Client: The target is a GntR family transcriptional regulator from Actinomycetes: MTPSPTSRSTNGNLRDQAYVALRRQLMSGEFSFRDRLAEERLAALLGVSRTPIREALTRLASDGLVEKRPDGGYYPAEPDLVGLRDLYEIRVTLELRGLQRAVETGTTHDPGLLEPLRDAWRELRADPPAPDPDFVALDERFHITLSRASGNVELATMLDTVNARIRPVRMHDFVTADRVSLTIDQHLDIVEKVLAGDLEASVLALRGHVGESMDVVEKRAARAITQMVLHRSRAAGNRA

The starting design is a 69-residue minibinder: MTEKEAEKYAKKLVDDQYEGEEISEDDRKALVELLAKYLLKYGDFDEKSIESIDPVEFIILVSKEYLKN

Co-folded model of the target and the binder:
Amino acid sequence: MTPSPTSRSTNGNLRDQAYVALRRQLMSGEFSFRDRLAEERLAALLGVSRTPIREALTRLASDGLVEKRPDGGYYPAEPDLVGLRDLYEIRVTLELRGLQRAVETGTTHDPGLLEPLRDAWRELRADPPAPDPDFVALDERFHITLSRASGNVELATMLDTVNARIRPVRMHDFVTADRVSLTIDQHLDIVEKVLAGDLEASVLALRGHVGESMDVVEKRAARAITQMVLHRSRAAGNRA
Amino acid sequence: MTEKEAEKYAKKLVDDQYEGEEISEDDRKALVELLAKYLLKYGDFDEKSIESIDPVEFIILVSKEYLKN
């Protein structure tokens, strides 16, 4: 008697469950940067085999939440919070440049890119998703598409590089419903202003949107680091 | 600065960081104690100096120094 195909479906669910559980623990600061994320220990902790853990760790590394070190092990990635404000300054420069060049030259953004973008985000407003760090992918696509539509695709290429470096910090913006809802409203406000030719207002709206996001994610990422400190402090006090 | 003054400023930094969000009393006390220790370590601060410090940047700095040890 051969096993049924449902074992593949069950393993995919376990991979997704392991990923979500580990991501939450990483983003909450429950692991220290020095904690080796050993597959056997995590499998025991989550009550699953090592295969879904390995797959989850690979996905977490792609997210920038874990890193593989020379010993071959995975560890929590240390976010560059010291440089975060500098990276956001670069992000703001790149994103605003596309809008400002349109103001300066009297050109229009490509409606073939922006009209489908607006329509997709109107659908999100009509049926908002539950808060989830994975919303960061939709957020990145909005900003990349807006930059690409400016006519200088190199702005979007450079922005994508910055996005990869700040993605694990930006995930913190999307863990609450109020931030997801506000982001949807702000994205629609920006893209509708651009499509209407209200470019100077779109510059102000985009600058405010990105600045507000930076303030939120910096505090939330810093809280994760303070939780690491508090967990370590408790462990040391308990052994004394 | 006195230990009492450092504790007062550390409470302000924690309140600013956790505005509107719950933190357990044990965690709050531990973080206040750590930040106060580092306020004393890094020299004399007065209220004007503390108000000009970015509380998020200071908390990050102190946390990273603690985690190195």

Where does it sit?

Consultant: Mainly along the target's helical stretch from E218 to R234, and against target F33, R34 and the region from E78 to R85. The site mixes charged side chains with nonpolar ones. The binder meets it with helices 1, 2 and 4 and nearby loops. Every structure and binding effect here is computed, and none is measured.

Client: Each step is compared with the parent sequence, the best design so far. The first is D16T with D27S. Binder D16 grazes target K219, while D27 lies against target L230 and forms a salt bridge with R234. Does the pair hurt binding?

Consultant: Yes, it is predicted to hurt. No reliable pose emerges, so the new contacts are unknown. Serine cannot make a salt bridge, which may matter, but both substitutions are suspects.

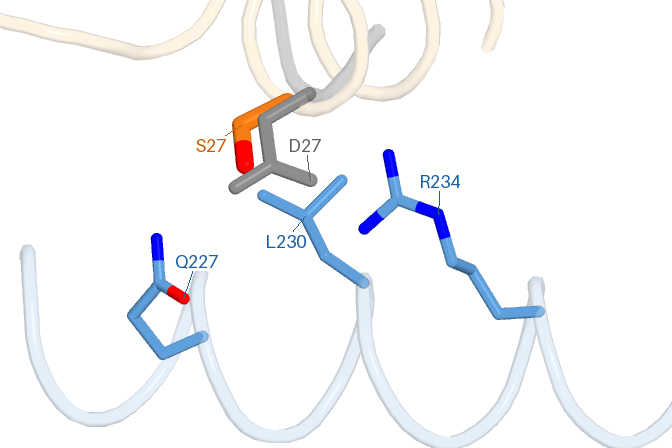
D27S, laid onto the earlier design's pose, near target Q227, L230 and R234, with the old side chain gray, the new one orange and target residues blue. The close-ups each come from a single predicted structure, whose polar contacts are dashed; the text counts only contacts that most of the models share.

Client: Next are D26N, V56A and L67M. Binder D26 has no steady partner. In helix 4, V56 touches target E218 and K219, and L67 touches target F33, M228 and V229, with a backbone hydrogen bond to R232. Rate the set: helps, hurts, or neutral?

Consultant: It hurts, by prediction. The pose is again uncertain. Alanine offers less surface and methionine is more flexible than leucine, so poorer packing is one possibility.

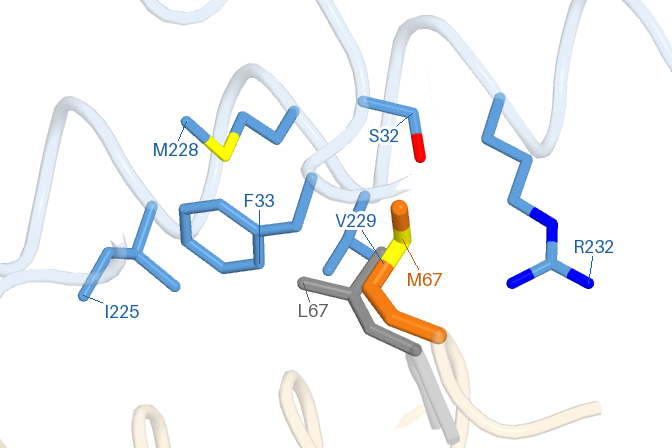
L67M near target F33, M228, V229 and R232.

Client: Binder K64, in helix 4, forms a salt bridge with target E78. Assess whether K64Q damages binding.

Consultant: It doesn't; predicted binding improves, and K64Q enters the parent sequence. Glutamine rests against target I225, as binder S63 and L67 now do too. A shorter, neutral side chain may let the helix settle onto this nonpolar spot, outweighing the lost charge pair.

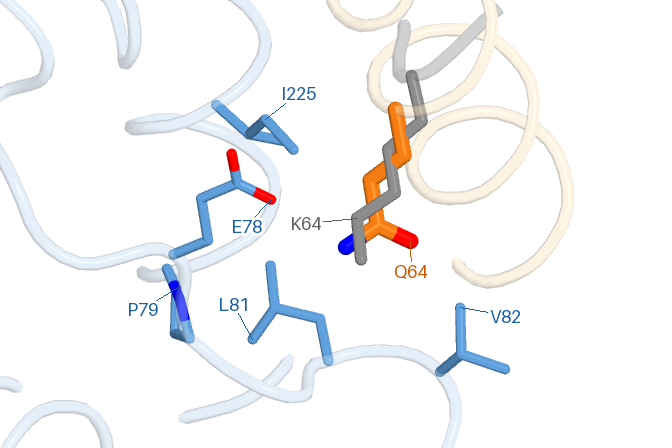
K64Q near target E78 and I225.

Client: Binder loop residue E21 pairs with target R223, and D27 still meets target L230 and R234. Say what E21D with D27V does to the interaction.

Consultant: It is predicted to loosen it greatly, and the binder's placement is unclear. Aspartate has less reach than glutamate and valine has no charge, so both salt bridges may be at risk.

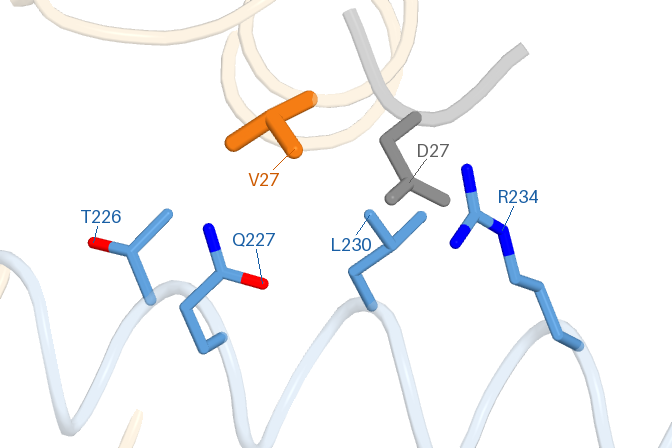
D27V near target L230 and R234.

Client: Binder Q17, in helix 1, hydrogen-bonds to the backbone of target K219 and has a backbone hydrogen bond with R223. V56 touches target E218. What happens to binding with Q17L and V56I?

Consultant: It likely goes up a great deal, and both join the parent sequence. L17 keeps the backbone bond and nestles against target A222 and R223, while I56 reaches E218, K219 and A222. Alanine and the carbon stems of charged residues offer nonpolar surface, and covering it plausibly explains the gain, though the credit can't be divided.

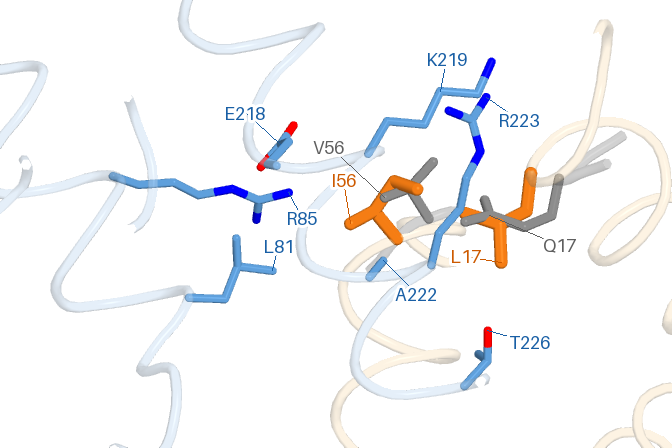
Q17L and V56I near target E218, K219, A222 and R223.

Client: Binder L67 now touches target F33, I225, M228, V229 and R232, keeping its backbone bond to R232. Does L67E hurt binding?

Consultant: Yes, predicted binding weakens. Glutamate hydrogen-bonds to target S32 and lies against F33 and R34, but leaves I225, M228 and V229. That greasy patch probably suits a charged group poorly.

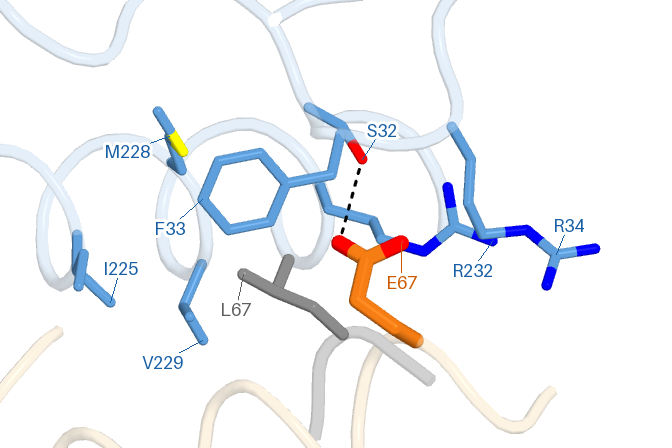
L67E near target S32, F33, R34, I225, M228 and V229.

Client: Binder L17 sits against target A222 and R223, and D44, in helix 3, has no lasting target contact. Rate L17F with D44R.

Consultant: The pair hurts badly in the prediction. F17 adds target T226 to its contacts, but binder Y18 loses a hydrogen bond to target Q227 and binder L31 leaves target L230. The ring may disturb its neighbors. R44 still has no steady partner, though its reversed charge could contribute.

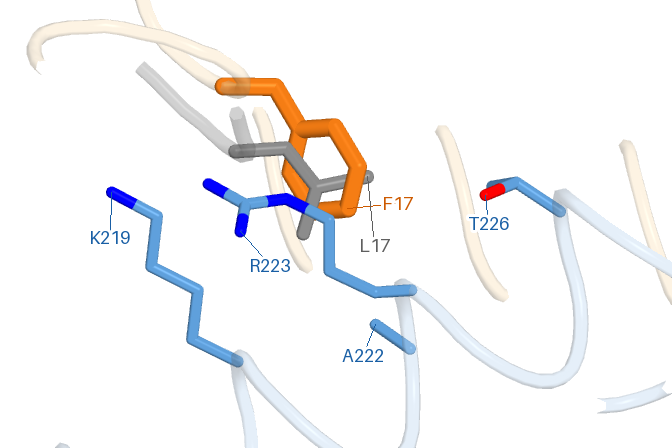
L17F near target A222, R223 and T226.

Client: Now E19D, I60E and L67F. Binder E19 skims target K219 and R223, I60 in helix 4 rests on target L81 and A222, and L67 occupies its nonpolar patch. Assess whether these damage binding.

Consultant: They do; modelled binding suffers. E60 trades its partners for target V82 and comes near the like charge of D80, which probably repels it. F67 keeps much of the patch but loses target I225, and D19 only brushes R223. No single substitution can be blamed.

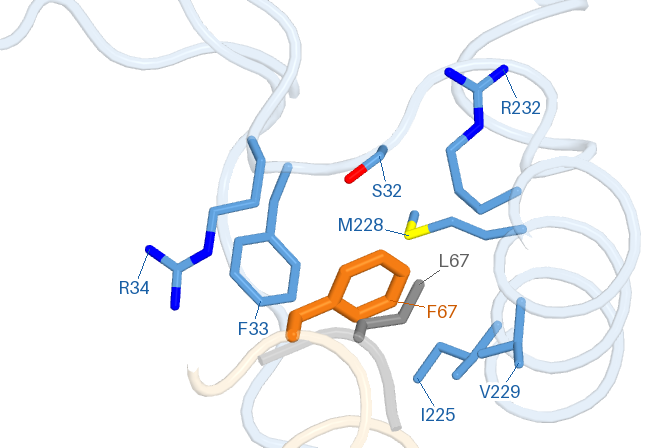
L67F near target F33, R34, I225, M228, V229 and R232.

Client: Say what L67W alone does, replacing that leucine among target F33, I225, M228, V229 and R232.

Consultant: It loosens the predicted interaction. Tryptophan reaches target S32 and R34 but gives up I225 and M228. Its backbone bond moves from R232 to R34, as with glutamate and phenylalanine. The patch seems to favor leucine's shape as well as its hydrophobicity.

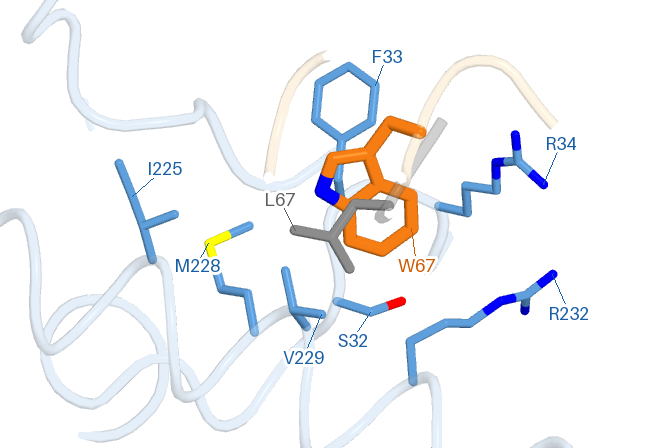
L67W near target S32, F33, R34, I225, M228 and R232.

Client: Binder L17 meets target A222 and R223, loop residue D54 forms a salt bridge with target R85, and K68 has a backbone bond to target R34. What happens with L17F, D54N and K68F?

Consultant: Binding likely drops steeply. N54 hardly reaches R85, while F68 gains target F33 and E78. F17 again touches T226, and binder Y18 again loses target Q227. The missing salt bridge and the bulk at 17 are both plausible causes.

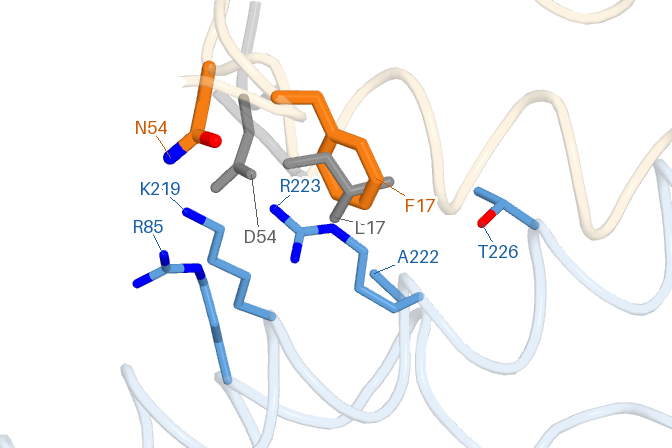
L17F and D54N near target R85, A222, R223 and T226.

Client: Binder E21 and D27 hold their salt bridges to target R223 and R234, and E57, in helix 4, now only grazes target R85. Do E21W, D27M and E57T hurt binding?

Consultant: Yes, they are expected to hurt. W21 spreads over target T176, R220 and R223, M27 keeps L230, and T57 has no steady contact. Both salt bridges are gone, and the added packing apparently doesn't compensate.

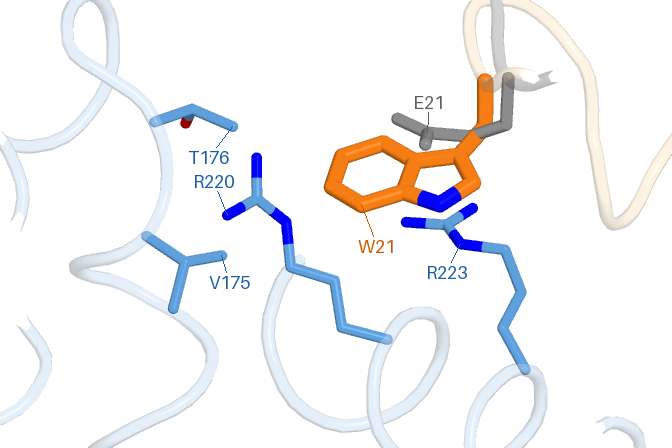
E21W near target T176, R220 and R223.

Client: Binder A30, in helix 2, just brushes target L230, E57 grazes target R85, and L61 has no regular partner. Rate A30I, E57L and L61I together.

Consultant: They help, by prediction, and all three pass into the parent sequence. I30 settles against L230, L57 lies along R85, and I61 lightly touches target V82. Filling out marginal contacts with nonpolar side chains may be the benefit, even though binder I56 loses target A222. Their separate shares are unknown.

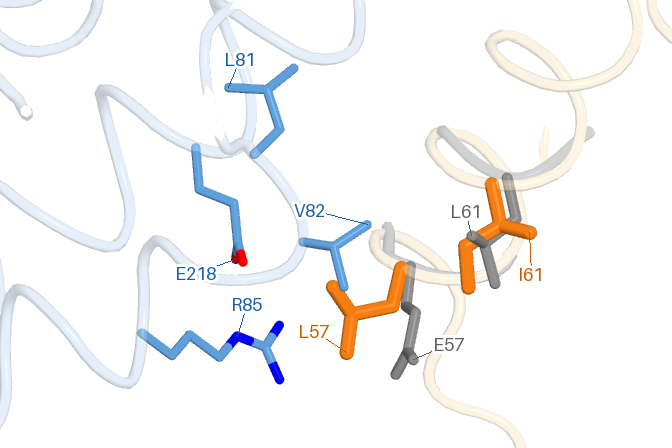
E57L and L61I near target V82 and R85.

Client: Binder I30 touches target L230, and its neighbor L31 touches target T226 and L230. Assess whether I30E with L31R damages binding.

Consultant: It does; predicted binding suffers severely. E30 stays against L230, but R31 exchanges its packing for a hydrogen bond to target Q227. The pose shifts, and binder L17 leaves target A222. Charged groups are probably a poor cover for the target's leucine.

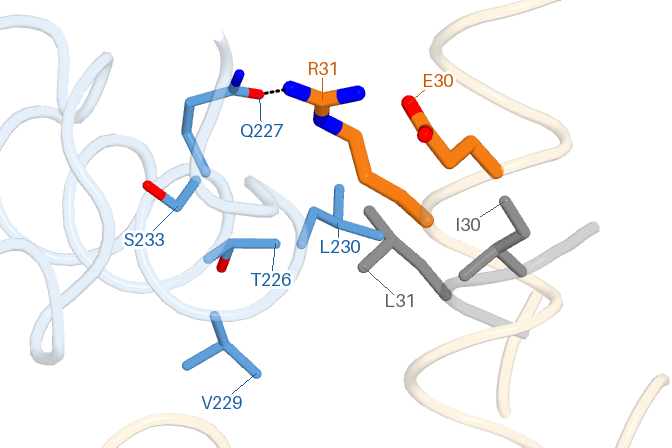
L31R and I30E near target T226, Q227 and L230.

Client: Binder I56 rests on target E218. Y66, late in helix 4, touches target V229 and R232, with a backbone bond to R232. Say what I56N with Y66D does.

Consultant: The modelled interaction loosens sharply. N56 moves to target K219 and A222, and D66 gains a salt bridge with R232 but loses V229. Binder L17 also loses its packing. The new charge pair seems not to repay the nonpolar contact given up.

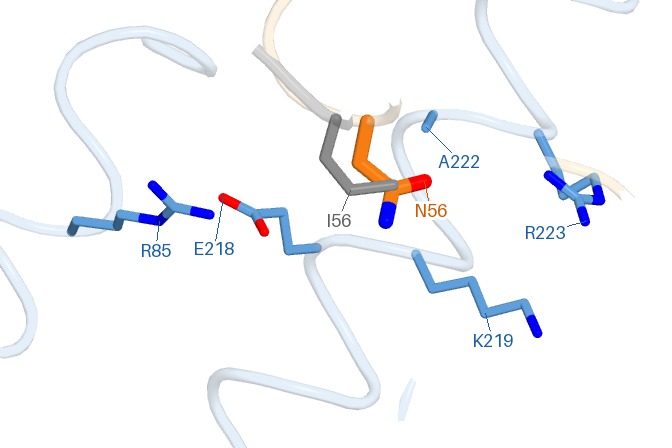
I56N near target E218, K219 and A222.

Client: Binder D27 meets target L230 and R234, L57 lies along target R85, and Y66 covers target V229 and R232. What happens with D27L, L57M and Y66H?

Consultant: Binding likely falls a long way. M57 keeps R85 and L27 keeps L230, but the bridge to R234 disappears, and H66 holds only V229. Releasing both R232 and R234 may unsettle this end of the interface.

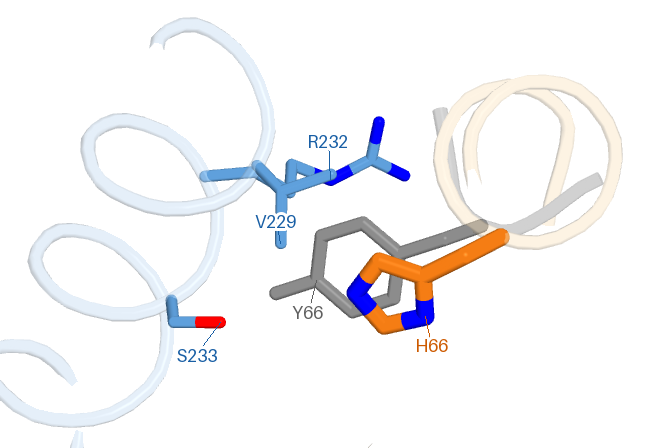
Y66H near target V229, R232 and S233.

Client: Binder I30 sits against target L230. Does I30V hurt binding?

Consultant: No, predicted binding is essentially unchanged, and the parent sequence keeps isoleucine. Valine still reaches L230, so the smaller branched side chain appears sufficient.

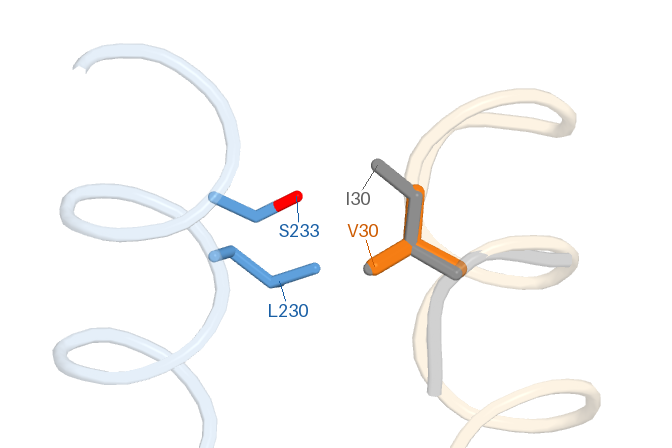
I30V near target L230 and S233.

Client: Binder K41 has no steady partner, Q64 now only skims target E78, P79, V82 and I225, and L67 fills its usual patch. Rate K41R, Q64D and L67F.

Consultant: They hurt greatly, by prediction. R41 finds no partner either, D64 sits near the like charge of target E78, and F67 loses target F33 and I225. Repulsion and a poorly fitting ring may both contribute.

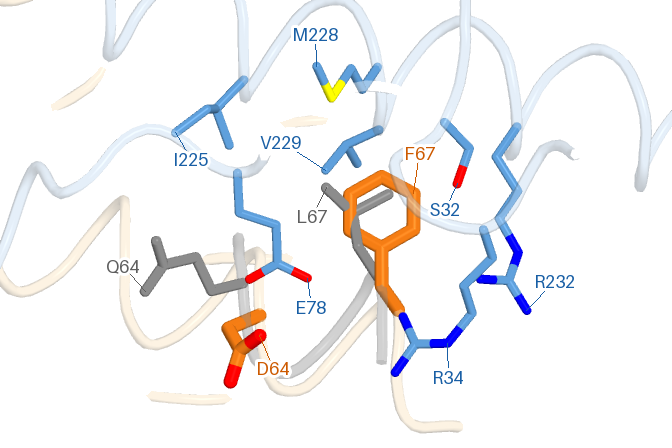
L67F and Q64D near target R34, E78, I225, M228, V229 and R232.

Client: Which design comes out best overall?

Consultant: The one carrying Q17L, A30I, V56I, E57L, L61I and K64Q: MTEKEAEKYAKKLVDDLYEGEEISEDDRKILVELLAKYLLKYGDFDEKSIESIDPILFIIIVSQEYLKN

It is predicted to bind far better than the start, with a confidently modelled interface.

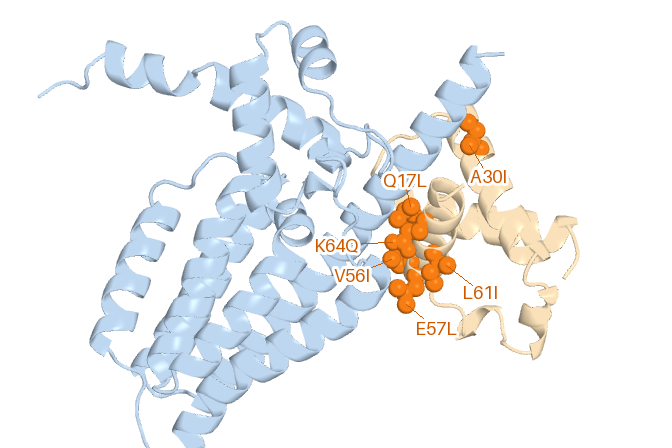
The whole final complex, with the target pale blue, the binder pale orange and side chains that differ from the start as orange spheres.

Client: So what does this target want from a binder?

Consultant: The predictions favor aliphatic side chains along its helical face. That means leucine at binder 17 against target A222 and R223, isoleucine or valine at 30 and leucine at 31 against L230, and I56, L57 and I60 across target E218, R85, L81 and A222. The clearest case is leucine at 67, among target F33, I225, M228 and V229, with binder Y66 beside it covering V229 and R232. Neutral glutamine is favored over lysine at 64.

They also favor keeping binder E21, D27 and D54 paired with target R223, R234 and R85, and binder Y18 hydrogen-bonded to target T226 and Q227. They disfavor aromatic rings at 17 and 67, charges on the nonpolar patches, and acids at 60 or 64 near target D80 and E78. Only the preferences at 64 and 67 and the tolerance for valine at 30 rest on single substitutions, so the rest is less certain.